Engineer: The target is thioredoxin: MSQNELKFTNETINSATNVLVAVKATWCGPCQTLTPILEELQSEGHPIYLLDADEHGDFVGMNAIRSVPTMIVFRNGQEVTRTSGLKTKEEIVQLLNKE

The starting nanobody is: EVKLVESGGGLVQPGGSLRLSCAASGSSFRMFFMGWYRQTPGKQRDLVADIYIGGYTNYGDSVKGRFTISRDNTKNTVYLQMNSLKPEDTAVYYCYGSGENDVEYWGQGTQVTVSS

Predicted structure:
């Protein structure tokens, strides 16, 4: 379990002015391609959390996540956009900046 | 190609029980989300029950307490135990699933008829 997953809580979403939560799974092929892209963006300072779906079933159910990978952008505790499937680095940055 | 294969439908008397099964075949990945919808003539498909890979479940209001959904993740198979069946449960039941890249899969449907 990654350190990002261990630190994630509902307070993480509620206290963030902007955050992207990416739900992934170890058995998911597109997730394996997406994960290093997300990790690079994290290292650049983007507010991104990666959650393993097998370890966060309550989050998955509460947010009606029906496929992996799924990325949801929250602002001040409220979902503002979501997308599923593999995305490029540029597309992910656009999600974070989308009005 | 991924294919959802349904079984277990049929004719049953009111108050009876049926167990539906749906297996995903041809898939090299697990189904993240699986479930059942039903459709009566002239209506849209309505949620019966669904289940996520981690075990979280949802039920339509009209089936709560009577139907139980479960899954076997190692076989990508979902089960629907239908108890205390009523004539109103008569419908075509469709297996539904999704996994990677937001791709949705639907079964061909299985008829359940509850009649004397």
């Amino acid at each position: 379990m990654s350190q990002n997953e261990l630190k994630f809580t509902n307070e993480t979403i509620n206290s963030a002015t902007n955050v992207l939560v990416a739900v992934k799974a170890t058995w998911c092929g597109p997730c394996q391609t997406l994960t290093p892209i997300l990790e690079e963006l994290q290292s650049e300072g983007h507010p991104i959390y990666l959650l393993d779906a097998d370890e966060h079933g309550d989050f998955v159910g509460m947010n009606a996540i029906r496929s992996v990978p799924t990325m949801i952008v929250f602002r001040n505790g409220q979902e503002v956009t979501r997308t599923s499937g593999l995305k490029t680095k540029e597309e992910i940055v656009q999600l974070l900046n989308k009005e | 190609e991924v294919k959802l294969v349904e079984s277990g439908g049929g004719l049953v008397q009111p108050g009876g029980s049926l167990r539906l099964s749906c297996a995903a075949s041809g898939s090299s990945f697990r189904m993240f989300f699986m479930g059942w919808y039903r459709q009566t003539p002239g209506k849209q498909r309505d949620l019966v029950a669904d289940i996520y890979i981690g075990g979280y479940t949802n039920y339509g209001d009209s089936v709560k307490g009577r139907f139980t959904i479960s899954r076997d993740n190692t076989k990508n198979t979902v089960y629907l135990q239908m108890n205390s069946l009523k004539p109103e449960d008569t419908a075509v039941y469709y297996c539904y699933g999704s996994g990677e890249n937001d791709v949705e899969y639907w079964g061909q449907g299985t008829q359940v008829t509850v009649s004397s």

Where do they meet?

Analyst: The site runs from the target's Trp27 and Pro30, across helical residues such as Val60 and Gly61, to the Ala64–Val68 loop, which includes Arg66. The nanobody's CDR1 lies against Trp27 and that loop, CDR2 covers the area around Gly61, and CDR3 hydrogen-bonds to the loop's backbone. Numbering is sequential along each chain, rather than by an antibody scheme. All structures and binding outcomes here are model predictions, not measurements.

Engineer: With Phe32Arg+Phe33Val+Gly99Ala, would you call the nanobody a stronger or weaker binder?

Analyst: Weaker, by prediction, with no reliable placement on the target. In CDR1, Phe32 fills a largely nonpolar patch including target Trp27, Val60 and Val68, while Phe33 rests on target Arg66. Burying a charge in that patch could be costly, but the three mutations can't be separated.

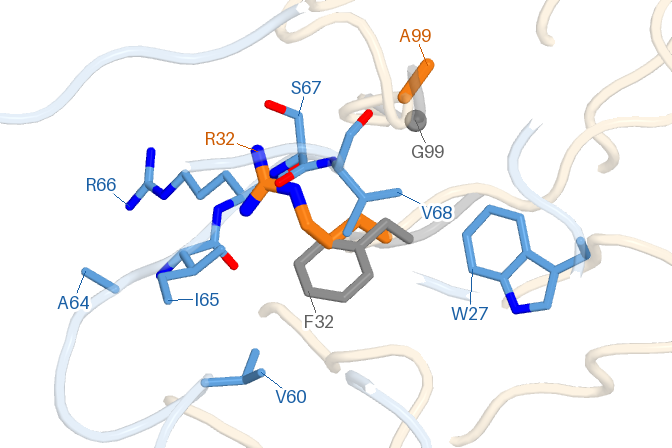
Phe32Arg and Gly99Ala laid onto the earlier pose near target Trp27, Val60 and Ala64–Val68, with old side chains gray, new ones orange and target residues blue. The close-ups each come from a single predicted structure, whose polar contacts are dashed; some don't hold up in repeat predictions, and the text doesn't count them.

Engineer: What's the likely effect of Phe33Leu+Ser98Thr+Gly99Ala?

Analyst: Likely no real change, so the starting design stays. Leu33 still touches target Arg66, and Thr98 in CDR3 keeps the hydrogen bond to its backbone. Ala99 loses glycine's backbone bond to target Val68, perhaps offset by a new salt bridge from the nanobody's Glu104 to Arg66.

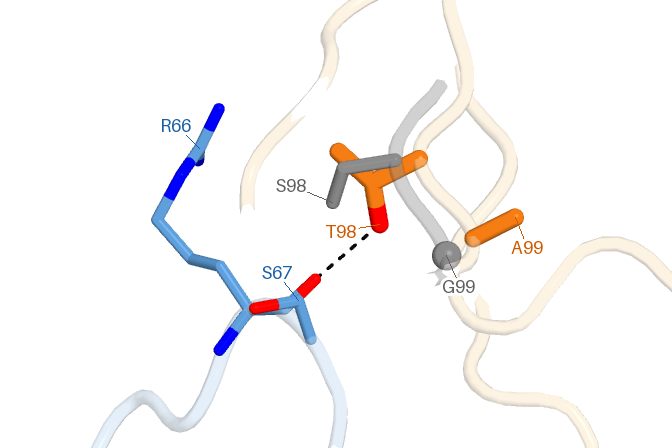
Gly99Ala and Ser98Thr beside target Arg66 and Ser67.

Engineer: Is the Tyr56Arg variant stronger or weaker than the working design?

Analyst: Predicted to be weaker, and its position is uncertain. Tyr56 in CDR2 lies against target Gly61. Glycine leaves the helix surface exposed, which may suit a flat ring better than a flexible, charged chain.

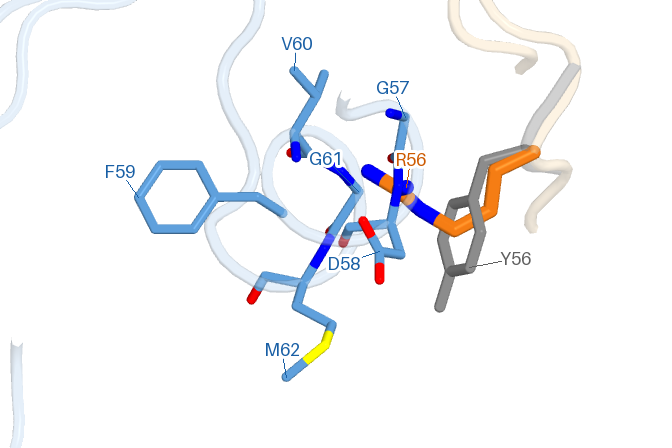
Tyr56Arg laid onto the earlier pose beside target Gly57–Met62.

Engineer: Is Arg30Met+Phe33Arg+Tyr52Leu expected to keep, gain or lose binding?

Analyst: Likely to lose it, with no dependable pose. Originally Arg30 in CDR1 touches target Trp27, and Tyr52 in CDR2 spans target Val60, Gly61, Ala64 and Ile65. Leucine may cover less of that surface, and Arg33 would put a positive charge beside target Arg66. Neither explanation is isolated.

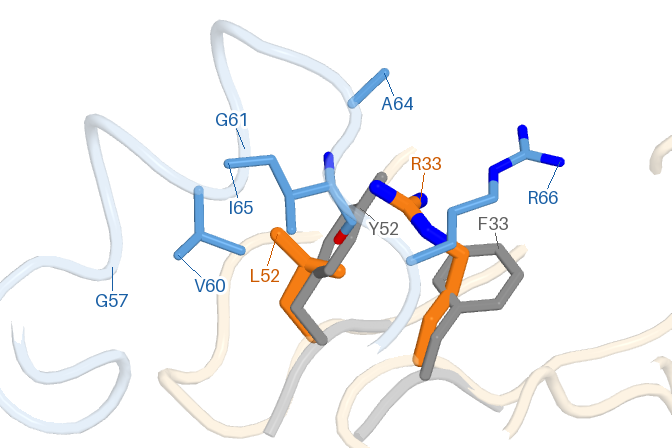
Tyr52Leu and Phe33Arg laid onto the earlier pose near target Val60, Gly61 and Ala64–Arg66.

Engineer: Would Phe32Met+Tyr52Phe+Asn101Arg make a stronger or weaker binder?

Analyst: Much stronger in the prediction, and this becomes the working design. Met32 reaches the same patch as phenylalanine, and Phe52 keeps tyrosine's contacts while adding target Arg66. In CDR3, Arg101 trades a hydrogen bond with target Leu86 for one with Ser67. Elsewhere, the nanobody's Phe29 replaces its Ile53 against target Trp27, and its Arg30 forms a salt bridge with target Asp54. Flexible methionine and a less polar ring may fit better, but the credit is shared.

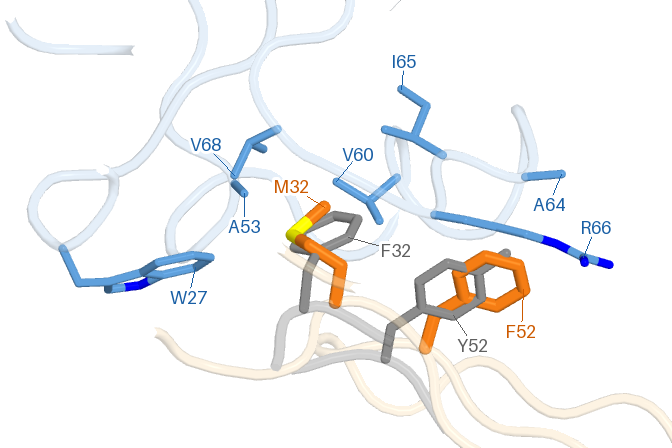
Phe32Met and Tyr52Phe against target Trp27, Val60, Ile65, Arg66 and Val68.

Engineer: What should I expect from Phe29Tyr+Gly54Tyr+Glu100Arg?

Analyst: Likely a large loss in binding, with no settled pose. Phe29 touches target Trp27, Gly54 in CDR2 grazes target Gly57, and Glu100 in CDR3 hydrogen-bonds to the backbone of target Gly29. Crowding at 54 or charge reversal at 100 could each be responsible.

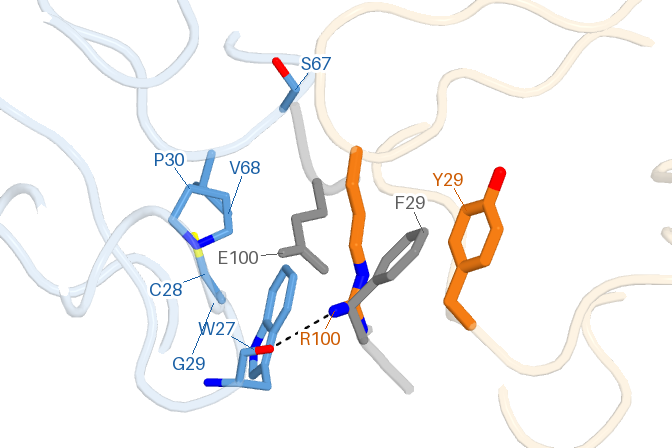
Glu100Arg and Phe29Tyr near target Trp27–Pro30, Ser67 and Val68.

Engineer: How does Ser98Ala compare with the working design?

Analyst: It's predicted to be weaker. Serine's hydroxyl bonds to the backbone of target Arg66, whereas alanine has no hydroxyl and only brushes that residue. This suggests the hydrogen bond matters.

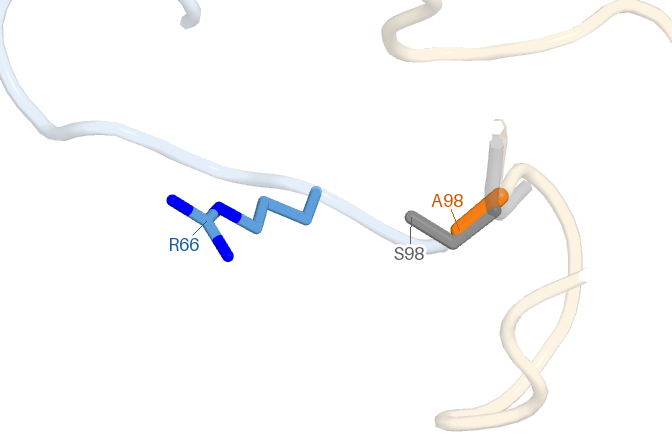
Ser98Ala beside target Arg66.

Engineer: Does Phe33Tyr keep, gain or lose binding?

Analyst: It likely gains, and it joins the working design. The ring stays against target Arg66 and now hydrogen-bonds to it, plausibly through the added hydroxyl. The nanobody's Ser98 also settles against Arg66, and its Gly99 gains a backbone bond there.

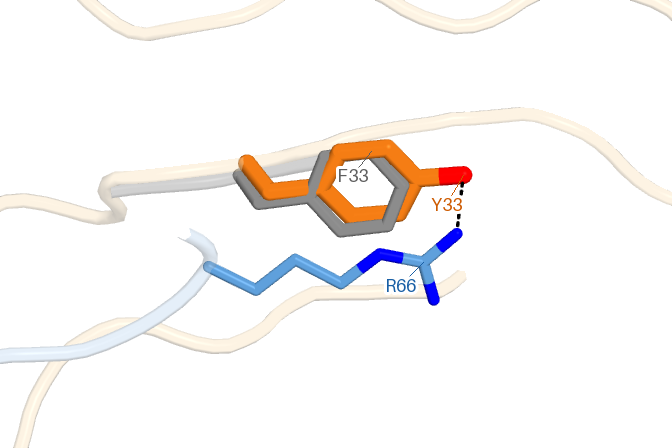
Phe33Tyr beside target Arg66.

Engineer: With Ser28Gly, would you call the result stronger or weaker?

Analyst: Weaker, according to the model. Either residue at this CDR1 position only skims target Trp27, although the nanobody's Ser98 loses its snug fit against target Arg66. The local contacts don't explain the loss; glycine may loosen the loop.

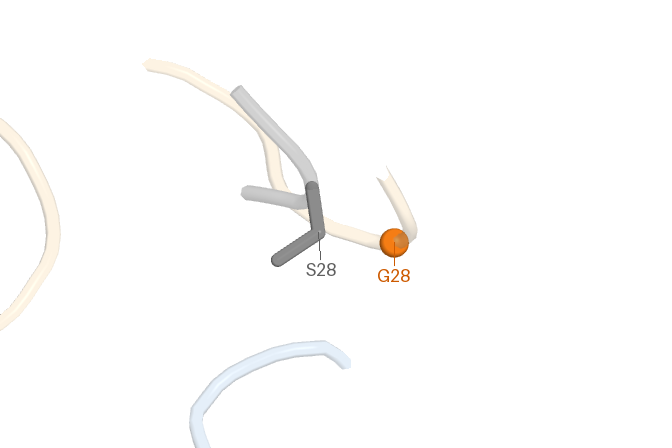
Ser28Gly, with no target residue close enough to be drawn.

Engineer: What's the likely effect of Tyr33Gly?

Analyst: Likely a large loss, and the binder can't be placed with confidence. Glycine removes both the ring and the hydroxyl that engage target Arg66, probably leaving that long side chain unsupported.

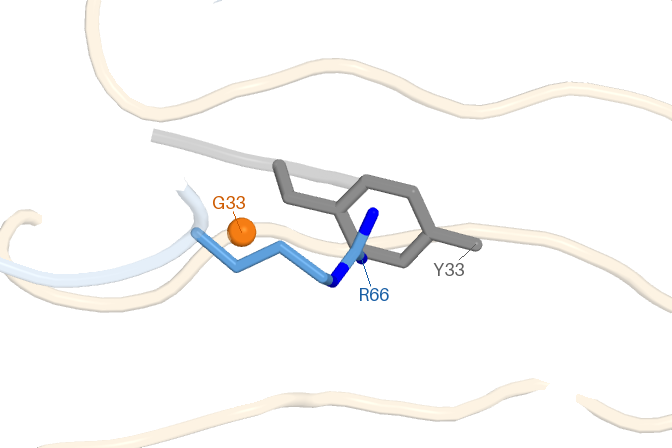
Tyr33Gly beside target Arg66.

Engineer: Is the Phe52His variant stronger or weaker than the working design?

Analyst: Predicted to be far weaker. Phenylalanine covers target Val60, Gly61, Ala64 and Ile65, while histidine retains only Gly61. A smaller, more polar ring seems poorly matched to this hydrophobic surface.

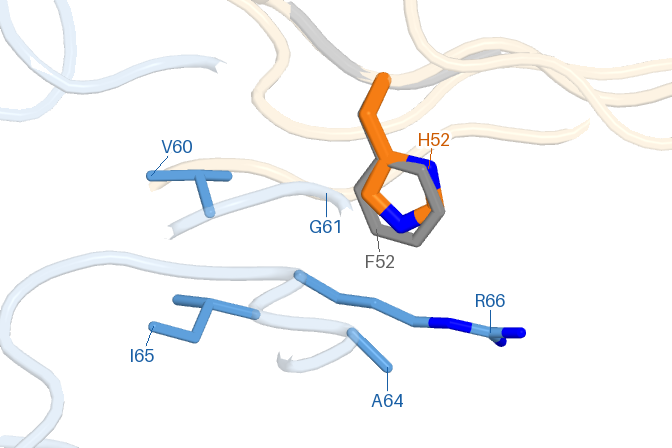
Phe52His near target Val60, Gly61 and Ala64–Arg66.

Engineer: Is Met32Phe expected to keep, gain or lose binding?

Analyst: Likely to lose a great deal, with no trustworthy pose. Met32 nestles among target Trp27, Ala53, Val60 and Arg66–Val68. Phenylalanine occupies that patch in the starting design, so its rigid ring probably conflicts with the interface as it has since rearranged.

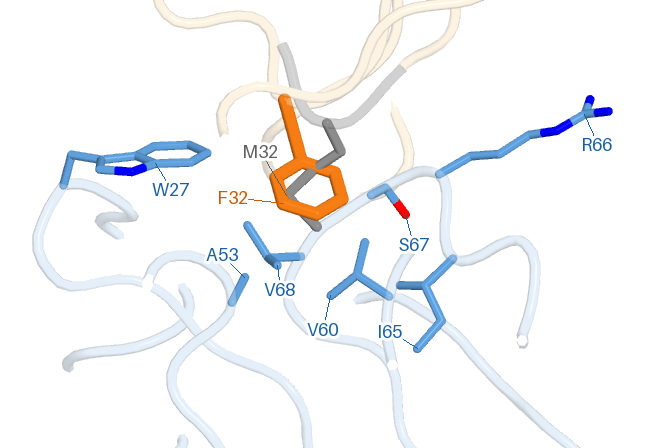
Met32Phe among target Trp27, Ala53, Val60 and Ile65–Val68.

Engineer: Would Gly99Asp give a stronger or weaker binder?

Analyst: Far weaker by prediction, and the pose is unresolved. Gly99 makes backbone hydrogen bonds with target Arg66 and Val68. So close an approach may leave room for alanine, as in the earlier neutral combination, but not for a larger, charged group.

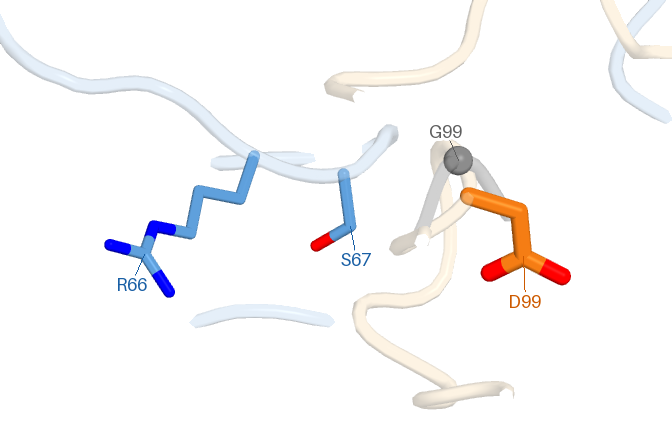
Gly99Asp laid onto the earlier pose beside target Arg66 and Ser67.

Engineer: What should I expect from Met32Trp?

Analyst: Likely a large loss, without a credible placement. Methionine can bend to fit between target Trp27 and the Arg66–Val68 stretch. Tryptophan is probably too bulky and stiff, consistent with the return to phenylalanine.

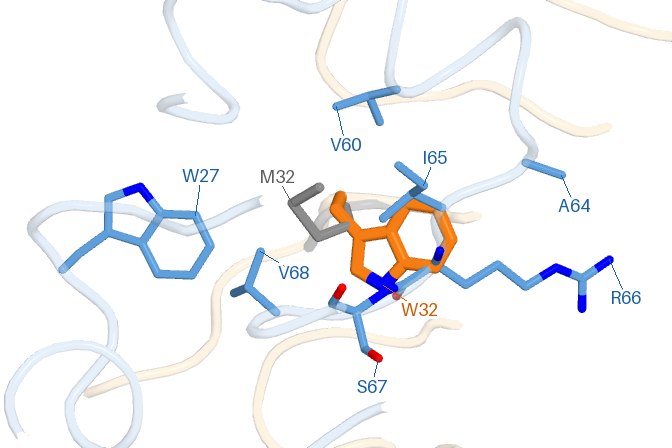
Met32Trp laid onto the earlier pose near target Trp27, Val60 and Ala64–Val68.

Engineer: How does Ser98Thr alone compare with the working design?

Analyst: It's predicted to be stronger, and is carried forward. Threonine preserves the hydrogen bond to the backbone of target Arg66. The nanobody's Tyr33 gains a backbone bond to Arg66, and its Ile53 meets target Trp27 and Ala53. In exchange, its Phe29 leaves Trp27, Met32 leaves Ala53, and the Arg30 salt bridge goes. The extra methyl may steady a slightly different fit, a benefit not apparent in the earlier combination.

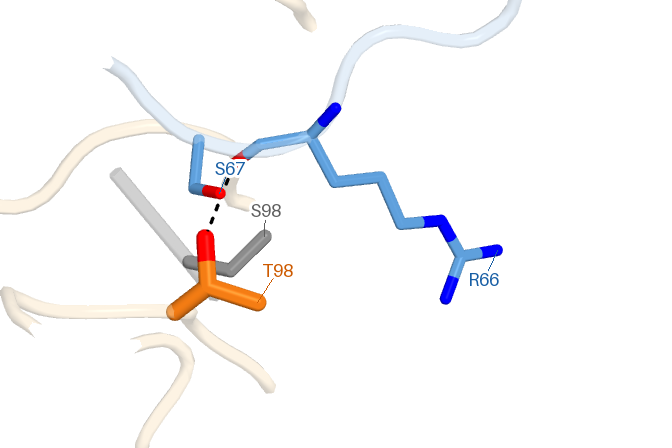
Ser98Thr beside target Arg66 and Ser67.

Engineer: Does Tyr96Asp keep, gain or lose binding?

Analyst: It likely keeps it, and the working design is unchanged. Tyr96, at the base of CDR3, hardly reaches target Arg66. Aspartate forms a salt bridge with it, and the nanobody's Tyr37 adds a hydrogen bond. The cost of stripping water from the charges may cancel the benefit.

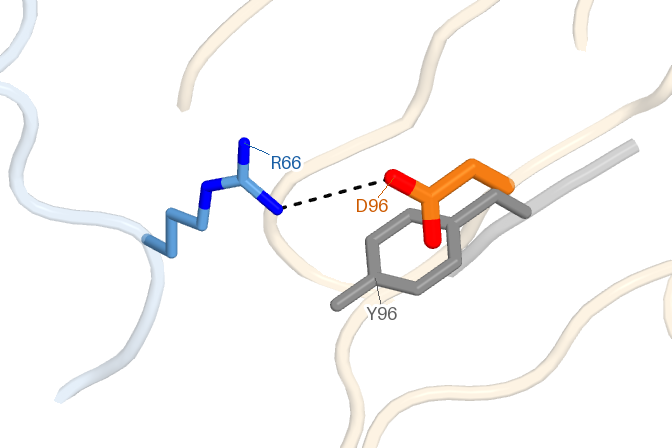
Tyr96Asp beside target Arg66.

Engineer: With Arg30Phe+Tyr33Leu+Tyr56Phe, is the binder stronger or weaker?

Analyst: Much weaker in the model, with no reliable pose. Arg30 touches target Trp27, Tyr33 holds target Arg66, and Tyr56 lies over target Asp58, Gly61 and Met62. All three lose polar groups. Losing Tyr33's hydroxyl is a plausible contributor, though leucine is tolerated there in an earlier combination.

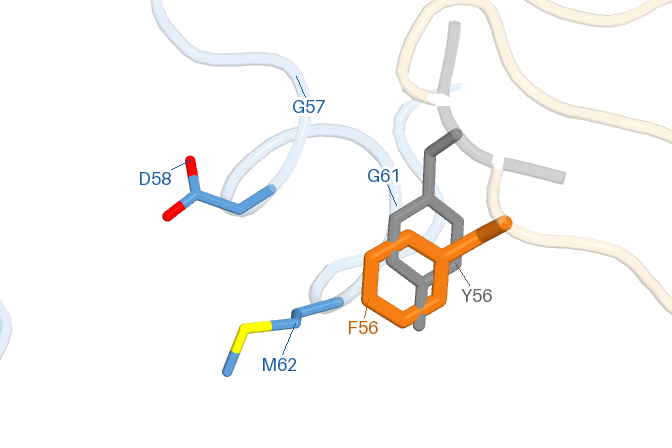
Tyr56Phe near target Gly57, Asp58, Gly61 and Met62.

Engineer: What's the likely effect of Ile53Gly+Tyr56Ala+Tyr96Trp?

Analyst: Likely a large loss, and the placement is doubtful. Ile53 in CDR2 contacts target Trp27, Ala53 and Val68, so shrinking it along with Tyr56 removes much of that loop's contact surface. Added bulk at 96, near target Arg66, could also contribute.

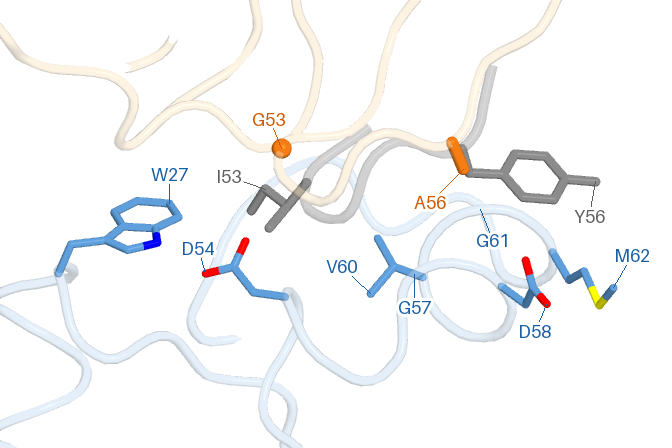
Ile53Gly and Tyr56Ala laid onto the earlier pose near target Trp27, Asp54, Val60 and Gly61.

Engineer: Is the Ile53Val variant stronger or weaker than the working design?

Analyst: Predicted to be far weaker. One carbon shorter, valine loses target Trp27 and Val68 and only grazes target Ala53, Asp54 and Val60. The nanobody's Tyr33 also loses its backbone bond to target Arg66. The Phe29 contact and Arg30 salt bridge return but evidently don't compensate, suggesting that isoleucine's reach matters.

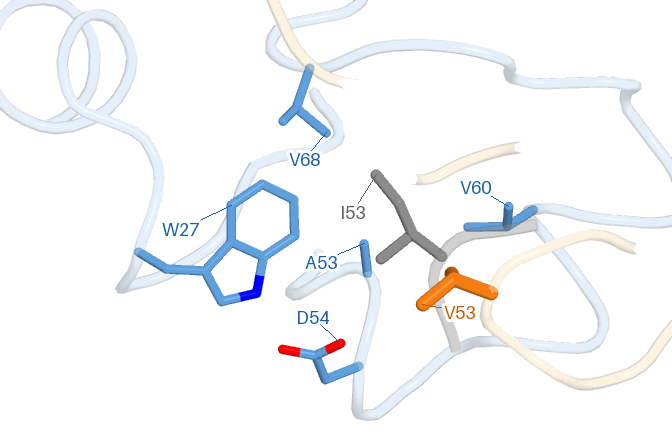
Ile53Val near target Trp27, Ala53, Asp54, Val60 and Val68.

Engineer: Which design comes out best overall?

Analyst: The one carrying Phe32Met+Phe33Tyr+Tyr52Phe+Ser98Thr+Asn101Arg. It has a confidently modelled interface and is predicted to bind far better than the start.

Its sequence is: EVKLVESGGGLVQPGGSLRLSCAASGSSFRMMYMGWYRQTPGKQRDLVADIFIGGYTNYGDSVKGRFTISRDNTKNTVYLQMNSLKPEDTAVYYCYGTGERDVEYWGQGTQVTVSS

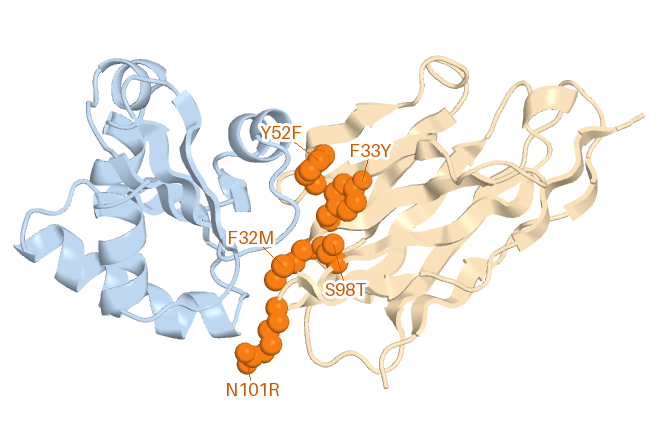
The final complex, with the target pale blue, the binder pale orange and side chains that differ from the start as orange spheres.

Engineer: What does this target want from a binder?

Analyst: The predictions favor closely fitted hydrophobic side chains beside hydrogen bonds to the target's Arg66. On the nanobody, that means flexible methionine at 32 and isoleucine at 53 against target Trp27 and Val68, phenylalanine at 52 across target Val60, Gly61, Ala64 and Ile65, and tyrosine at 56 over the helix. For target Arg66, they favor tyrosine at 33 and a small hydroxyl-bearing residue at 98, preferably threonine. Arg101 is never tested alone and makes no clear contact in the final model, so its value is uncertain.

In this fit, the predictions argue against large rings at 32, shortening 53, histidine at 52, arginine at 56, aspartate at 99, alanine at 98, and glycine at 28 or 33. An extra salt bridge brings no assured gain, so the priority is to preserve the nonpolar fit and the hydrogen bonds to target Arg66.